# Side-chain swaps in a minibinder against a Victivallis metal-dependent transcriptional regulator

A leucine in a target loop, ringed by aromatic side chains from the binder, marks the centre of this site. The target is a metal-dependent transcriptional regulator from Victivallis, possibly just one domain of it, and the binder is a helical minibinder of 79 residues. All structures and binding effects described here are predicted, not measured.

Target sequence: MSNEPMSSHMEDYLETIALLIEEHGHAHARDVAWRLNVKMPSVTSALKQLAARGCLDYEPNMPVLLTPLGRRLAEDVLKKHRILRHFFQNILLLPPGAANRLACRIEHEVDERAVQAVRTLTLAIESRPDCAALRHYLHETLSGTQSVPDKTIVNSETGV

Starting binder: MEERERYREFFKRQARKYGERIAAELGRELEPSEALEEFIREAAETGLELYFAGKLQEYEDYIVSLQSKESFSFLLRRR

Folding the sequences together gives this model.
């Protein structure tokens, strides 16, 4: 019936609410504002729109409660986010912050088939014996993207 | 105290709203009754307890599960 696509902006809010509930056991509008680095009027507007779409229940100064629909939509976005972030961070060796930002930007454009293909590629590169040479090549080549040889940077930065 | 009572009333409103939503999905309405009010009170107390315990994820699973309970069907107005 209502299959209107959710905007990427609204999906970011749902994802953030679900993460806050998982991490802290509840979510309030102020927590969402802080996590997304946006002002409260913007958060309030987004929560009202999501409530009107049946994704959550919201009242001022009360916890945000996801409906079954809202939770399902949030979990779909989170799954895509985690697959993409893992690929960017662990295969493409992007810094964790950059990997997260890029995943946030493109997760809304990637359909389920494409996300599963990325997951499959990631698992193959990480674990298949016949990908060992490729894995080594990527590590050597991409670890130097900071314009410095791999062995110059890594040991001095981690301290472990 | 005053804040806990505000939260309790909030969870009562949400339990009623959820029950109304499920009834509407079935093409039906909730029947006003003491049984309905007890159902709402019980669900609200669960929500309140889970909120203060930092376990609201469990409340969402709990509230979704209520549509499967036999006791819920008895809260619906006959057609």
């Amino acid at each position: 019936m209502s299959n209107e696509p959710m905007s990427s902006h609204m999906e970011d809010y749902l994802e953030t609410i679900a993460l806050l509930i998982e991490e802290h056991g509840h979510a309030h509008a102020r927590d969402v504002a802080w996590r997304l680095n946006v002002k409260m009027p913007s958060v309030t507007s987004a929560l009202k729109q999501l409530a009107a779409r049946g994704c959550l229940d919201y009242e001022p100064n009360m916890p945000v409660l996801l409906t079954p629909l809202g939770r399902r939509l949030a979990e779909d976005v989170l799954k895509k986010h985690r697959i993409l972030r893992h690929f960017f961070q662990n295969i493409l060796l992007l810094p964790p912050g950059a990997a997260n930002r890029l995943a946030c930007r493109i997760e809304h454009e990637v359909d389920e088939r494409a996300v599963q293909a990325v997951r499959t590629l990631t698992l193959a590169i990480e674990s298949r014996p016949d990908c060992a040479a490729l894995r080594h090549y990527l590590h050597e080549t991409l670890s130097g993207t900071q314009s410095v040889p791999d062995k110059t940077i890594v040991n001095s930065e981690t301290g472990v | 105290m005053e804040e806990r009572e505000r939260y309790r009333e909030f969870f009562k409103r949400q339990a009623r709203k959820y029950g109304e939503r499920i009834a509407a999905e079935l093409g039906r309405e909730l029947e006003p009754s003491e049984a309905l009010e007890e159902f709402i009170r019980e669900a609200a107390e669960t929500g309140l307890e889970l909120y203060f315990a930092g376990k609201l994820q469990e409340y969402e699973d709990y509230i979704v599960s209520l549509q499967s309970k036999e006791s819920f069907s008895f809260l619906l107005r006959r057609r």

That leucine, target L65, meets binder F10, F11, Q14, L56 and Y59. Binder helix 1 also lies against target M62, P63 and P68 and forms salt bridges with target D57 and E59. Helix 2 reaches target H26 and H28, while helix 3 runs past target G25, L66 and R71.

Each trial makes one swap in the reference, meaning the best design so far. The starting binder is the first reference.

## Trial 1: Y7N

Logged Y7N. Predicted affinity for the target: much worse. In the reference, Y7 on binder helix 1 rests against target M62 and P63. With asparagine there, the binder cannot be placed reliably on the target. A short polar amide is probably a poor substitute for a ring covering these nonpolar side chains, and Y7 stays.

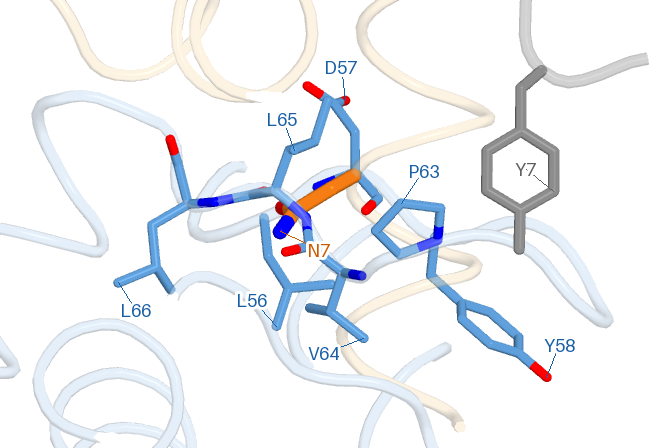
Y7N overlaid on the reference pose near target P63, V64 and L65, with the old side chain gray, the new one orange and target residues blue. Throughout, dashed lines are the polar contacts of just the one model drawn; the description keeps to bonds found in a majority of the models.

## Trial 2: V64M

V64M seems to leave predicted affinity about intact. Valine on binder helix 3 touches target P68, and methionine does the same, while the hydrogen bond from binder Q14 to target E59 disappears. The proline appears to accept either nonpolar neighbour, but the longer chain finds no new partner. The reference keeps V64.

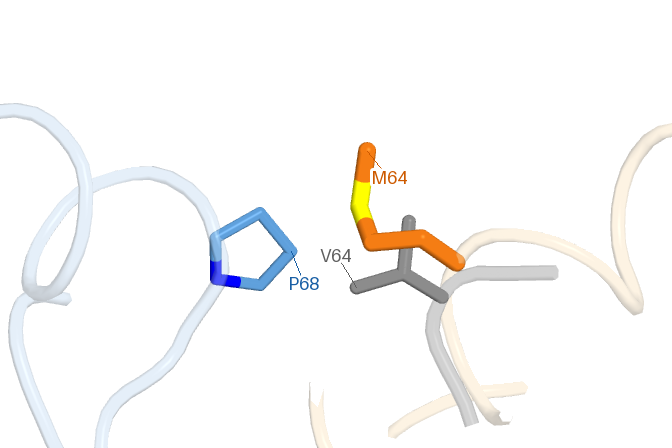
V64M beside target P68.

## Trial 3: G54Y

Now, when it comes to G54Y, modelled binding gets far worse. G54 sits in the binder loop between helices 2 and 3, just grazing target H24 and G25. The variant has no dependable bound arrangement. The loop may need glycine's small size or backbone freedom to position binder L56, whose backbone hydrogen-bonds to that of target G25.

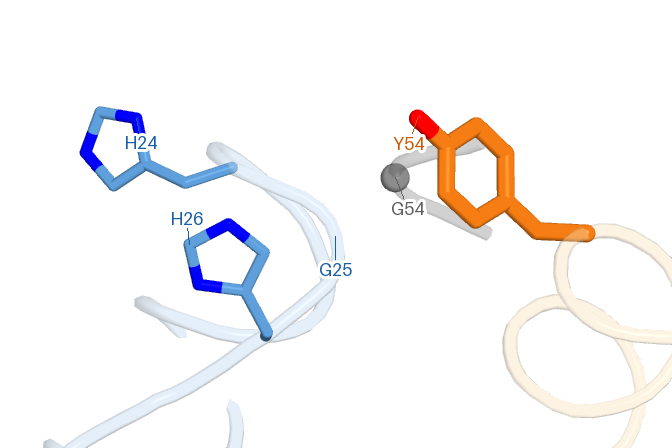
G54Y overlaid on the reference pose, with target H24, G25 and H26.

## Trial 4: R6Y

Logged R6Y. Computed affinity: sharply reduced. R6, near the start of binder helix 1, lies against target M62. Although aromatic rings often pair well with methionine, this variant's placement is too uncertain to show new contacts. The position may prefer a long, flexible, positively charged side chain, and R6 is retained.

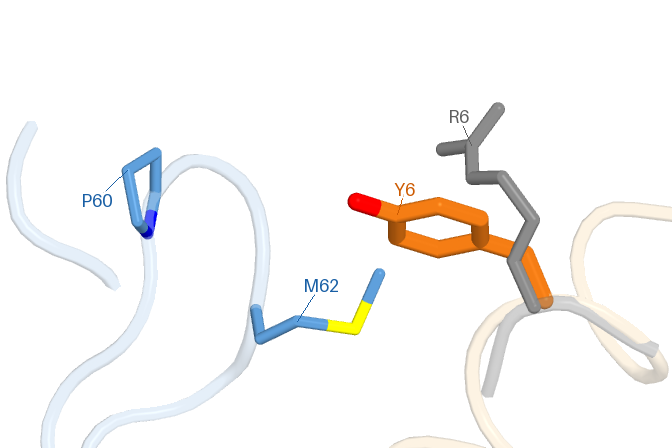
R6Y laid onto the reference pose near target P60 and M62.

## Trial 5: F10Y

F10Y appears to leave expected affinity roughly unchanged. F10 on binder helix 1 nestles among target E59, M62, P63 and L65. Tyrosine keeps those contacts, reaches target Y58 and hydrogen-bonds to the backbone of target P63. Binder Q14, however, loses its hydrogen bond to target E59. The gains and the loss may cancel, and the swap is not carried forward.

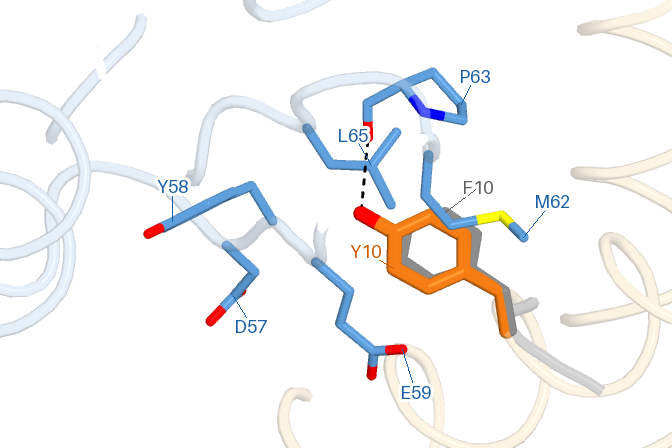
F10Y among target Y58, E59, M62, P63 and L65.

## Trial 6: E60M

When it comes to E60M, predicted binding stays about where it was. E60 on binder helix 3 touches target L66, hydrogen-bonds to its backbone and forms a salt bridge with target R71. Methionine gives up the polar links and lies against target L66 and P68, while binder Q14 loses contact with target D57. Nonpolar contact plausibly makes up for what is lost. The reference keeps E60.

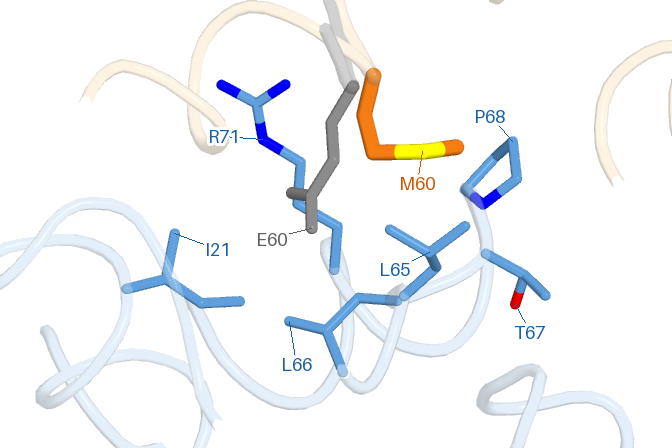
E60M with target L66, P68, R71 and their neighbours.

## Trial 7: K17Y

Logged K17Y. Modelled affinity for the target: greatly worsened. K17 on binder helix 1 makes a salt bridge with target D57, and the tyrosine variant yields no trustworthy complex. A neutral ring cannot complement the aspartate's negative charge as lysine does, which is a likely reason for the drop.

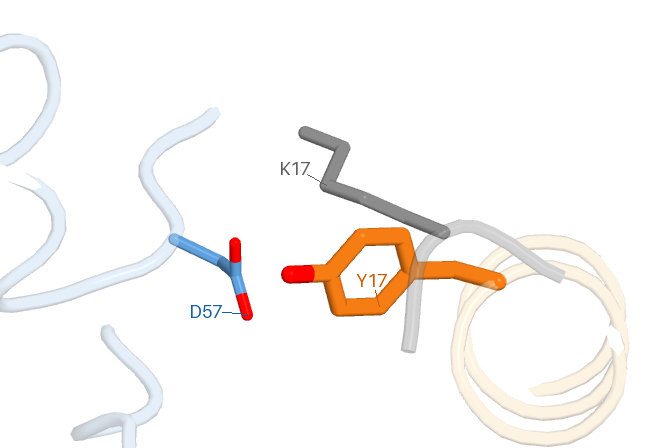
K17Y next to target D57.

## Trial 8: G54A

G54A seems to diminish predicted affinity severely. Alanine adds only a methyl group where the binder loop skims target H24 and G25, yet the binding mode again becomes uncertain. Since both a small and a large side chain do badly, the loop probably needs a backbone shape that favors glycine, or has no room for a side chain at all.

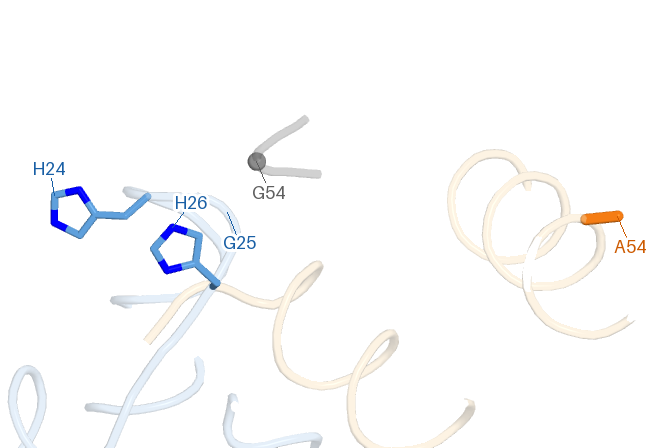
G54A superimposed on the reference pose beside target H24, G25 and H26.

## Trial 9: K17P

With K17P, computed binding gets worse. The swap removes the lysine that pairs with target D57 and leaves the binder without a well-defined position. Proline also tends to disrupt helices, but the missing charge is the simpler inference because it fits the tyrosine result too. The contacts do not explain why proline costs less than tyrosine.

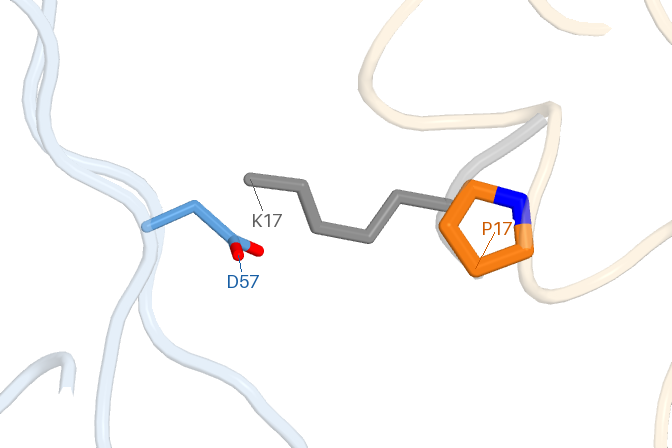
K17P with target D57.

## Trial 10: R21A

Logged R21A. Expected affinity: worsened. R21 sits one turn along binder helix 1 from K17 and also forms a salt bridge with target D57. Alanine has neither the reach nor the charge for this, and no reliable bound structure emerges. The aspartate apparently benefits from both basic partners, so R21 stays.

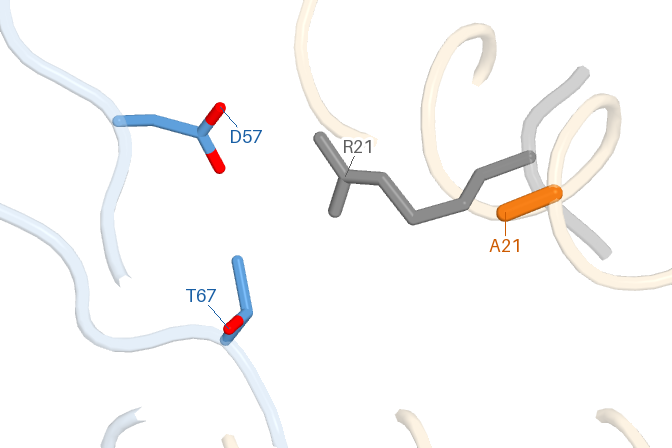
R21A near target D57 and T67.

## Trial 11: K55L

K55L seems to weaken modelled affinity greatly. K55 follows G54 in the binder loop and only brushes target G25, and the leucine variant cannot be positioned with any certainty. So light a contact does not explain so large a loss. One possibility is that a hydrophobic side chain unsettles the loop.

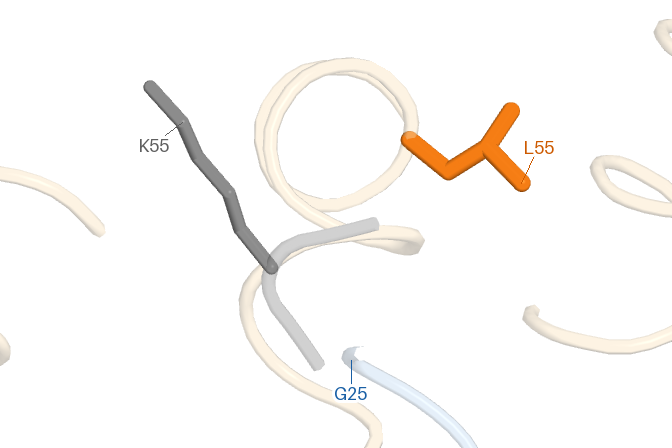
K55L overlaid on the reference pose next to target G25.

## Trial 12: Y18W

Now, when it comes to Y18W, predicted binding gets better. Y18 on binder helix 1 leans on target P68, and tryptophan covers both T67 and P68. Its broader ring system probably buries more of this target loop, enough to outweigh the loss of the hydrogen bond between binder Q14 and target E59. The Y18W design becomes the reference.

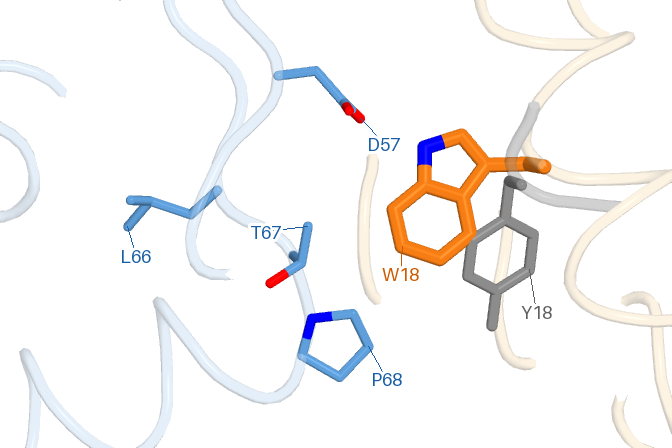
Y18W beside target D57, L66, T67 and P68.

## Trial 13: E25A

Logged E25A. Computed affinity for the target: improved. Neither glutamate nor alanine at this spot on binder helix 1 makes lasting contact with the target, but binder Q14 gains a hydrogen bond to target D57. The effect is presumably indirect. Alanine may steady the helix, or removing a negative charge one turn from binder R21 may help that arginine engage the aspartate. The reference is now Y18W/E25A.

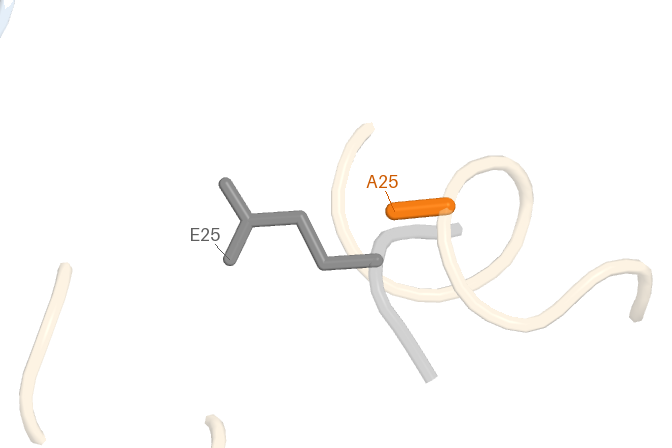
E25A, with no target residue near enough to draw.

## Trial 14: Q57K

Q57K seems to enhance predicted affinity. In the reference, Q57 on binder helix 3 makes only glancing contact with target I21 and R71. Lysine lies against R71, while binder E60 loses its packing with that arginine but keeps the salt bridge. The swap brings like charges close together, so the contacts do not fully explain the gain. Packing by the lysine's hydrocarbon stem may help, with E60 softening the repulsion. The reference becomes Y18W/E25A/Q57K.

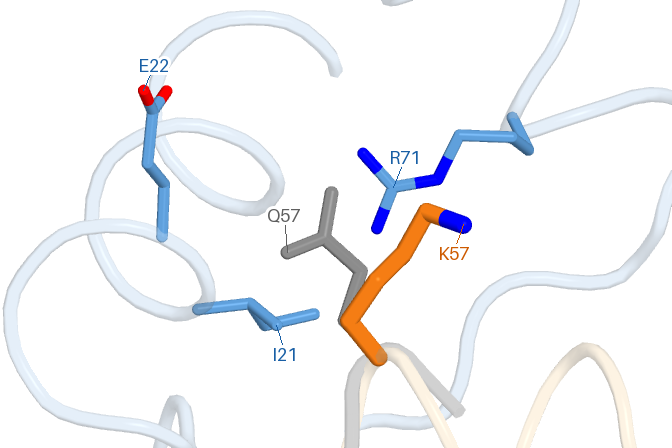
Q57K with target I21, E22 and R71.

## Trial 15: R6T

As for R6T, modelled binding gets much worse. In the current reference, binder R6 only grazes target M62, yet threonine leaves the complex poorly defined. That faint contact hardly accounts for the result. Like tyrosine, threonine lacks arginine's charge and flexible reach, and its branched side chain may also suit the helix less well.

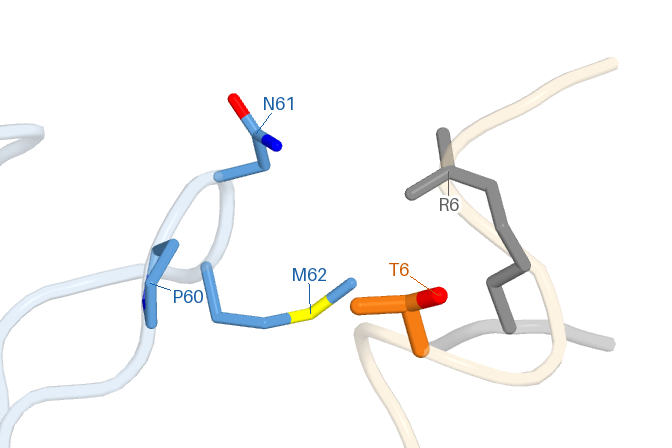
R6T laid onto the reference pose near target P60, N61 and M62.

## Trial 16: R6K

Logged R6K. Predicted affinity: roughly maintained. Lysine touches target M62 as lightly as arginine does. Set beside the tyrosine and threonine results, this suggests that a long, positively charged side chain matters here more than any specific contact. The reference keeps R6.

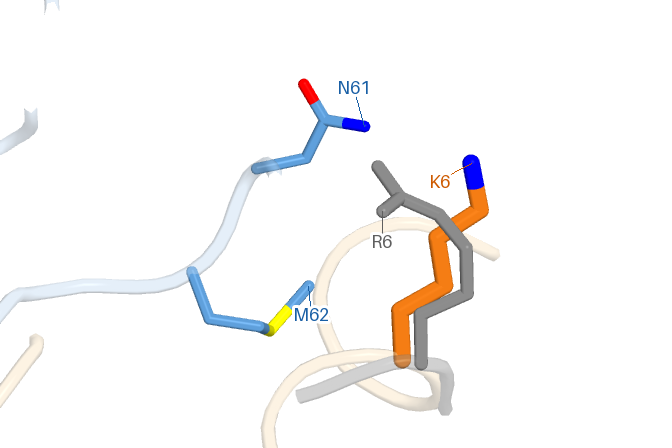
R6K beside target N61 and M62.

## Trial 17: K17Q

K17Q appears to diminish computed affinity steeply. Glutamine still reaches target D57, but a hydrogen bond replaces the salt bridge, and binder Q14 loses its own hydrogen bond to that aspartate. Tyrosine, proline and glutamine all lack the positive charge and all do worse, so charge is the likeliest requirement. K17 stays.

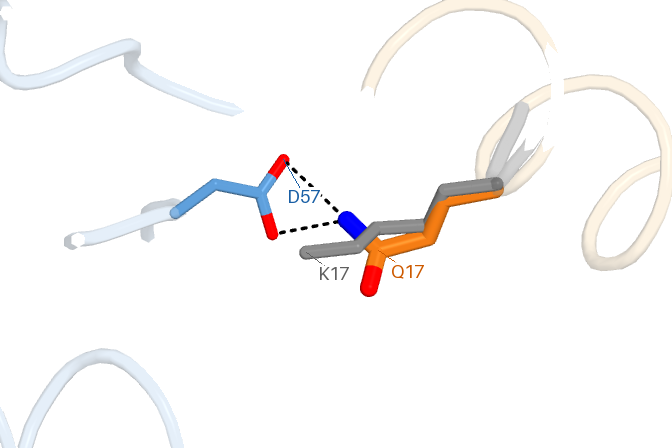
K17Q alongside target D57.

## The resulting design: Y18W/E25A/Q57K

The best design overall carries Y18W/E25A/Q57K. It is predicted to bind far better than the starting binder, and its interface is modelled with confidence.

Final sequence: MEERERYREFFKRQARKWGERIAAALGRELEPSEALEEFIREAAETGLELYFAGKLKEYEDYIVSLQSKESFSFLLRRR

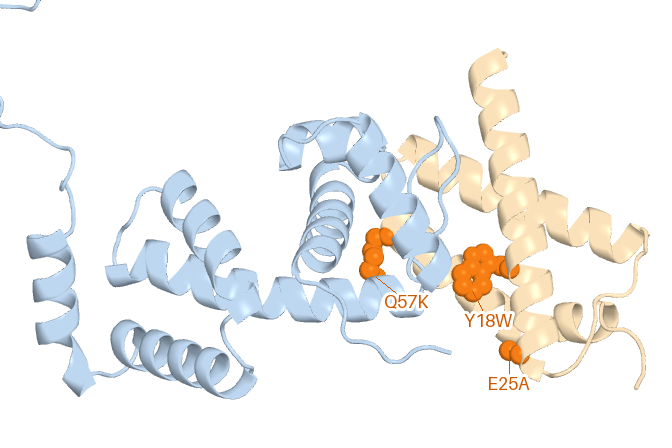
The whole final complex, with the target pale blue, the binder pale orange and the side chains changed by Y18W/E25A/Q57K as orange spheres.

## What this target wants from a binder

The predictions favor aromatic and nonpolar cover along the target loop from M62 to P68. Binder Y7 meets target M62, and binder F10 spans target M62, P63 and L65, where tyrosine serves about equally well. Over target T67 and P68, tryptophan at binder position 18 does better than tyrosine, while valine and methionine are comparable at position 64. Binder Y51, L56 and Y59 complete the surface around target H26, H28 and L65, though no trial varies them.

They also favor positive charge facing the target's acidic residues. Binder K17 and R21 pair with target D57, supported by binder Q14, and the untested binder R13 pairs with target E59. Near target R71, lysine is preferred to glutamine at binder position 57, and position 60 accepts glutamate or methionine.

Binder positions with little or no target contact matter too. The predictions favor arginine or lysine at 6, alanine over glutamate at 25, glycine at 54 and lysine over leucine at 55. The changes they disfavor are neutralizing the partners of target D57, trading binder Y7 for a small polar residue, removing the long basic side chain at position 6 and disturbing the binder's G54–K55 loop.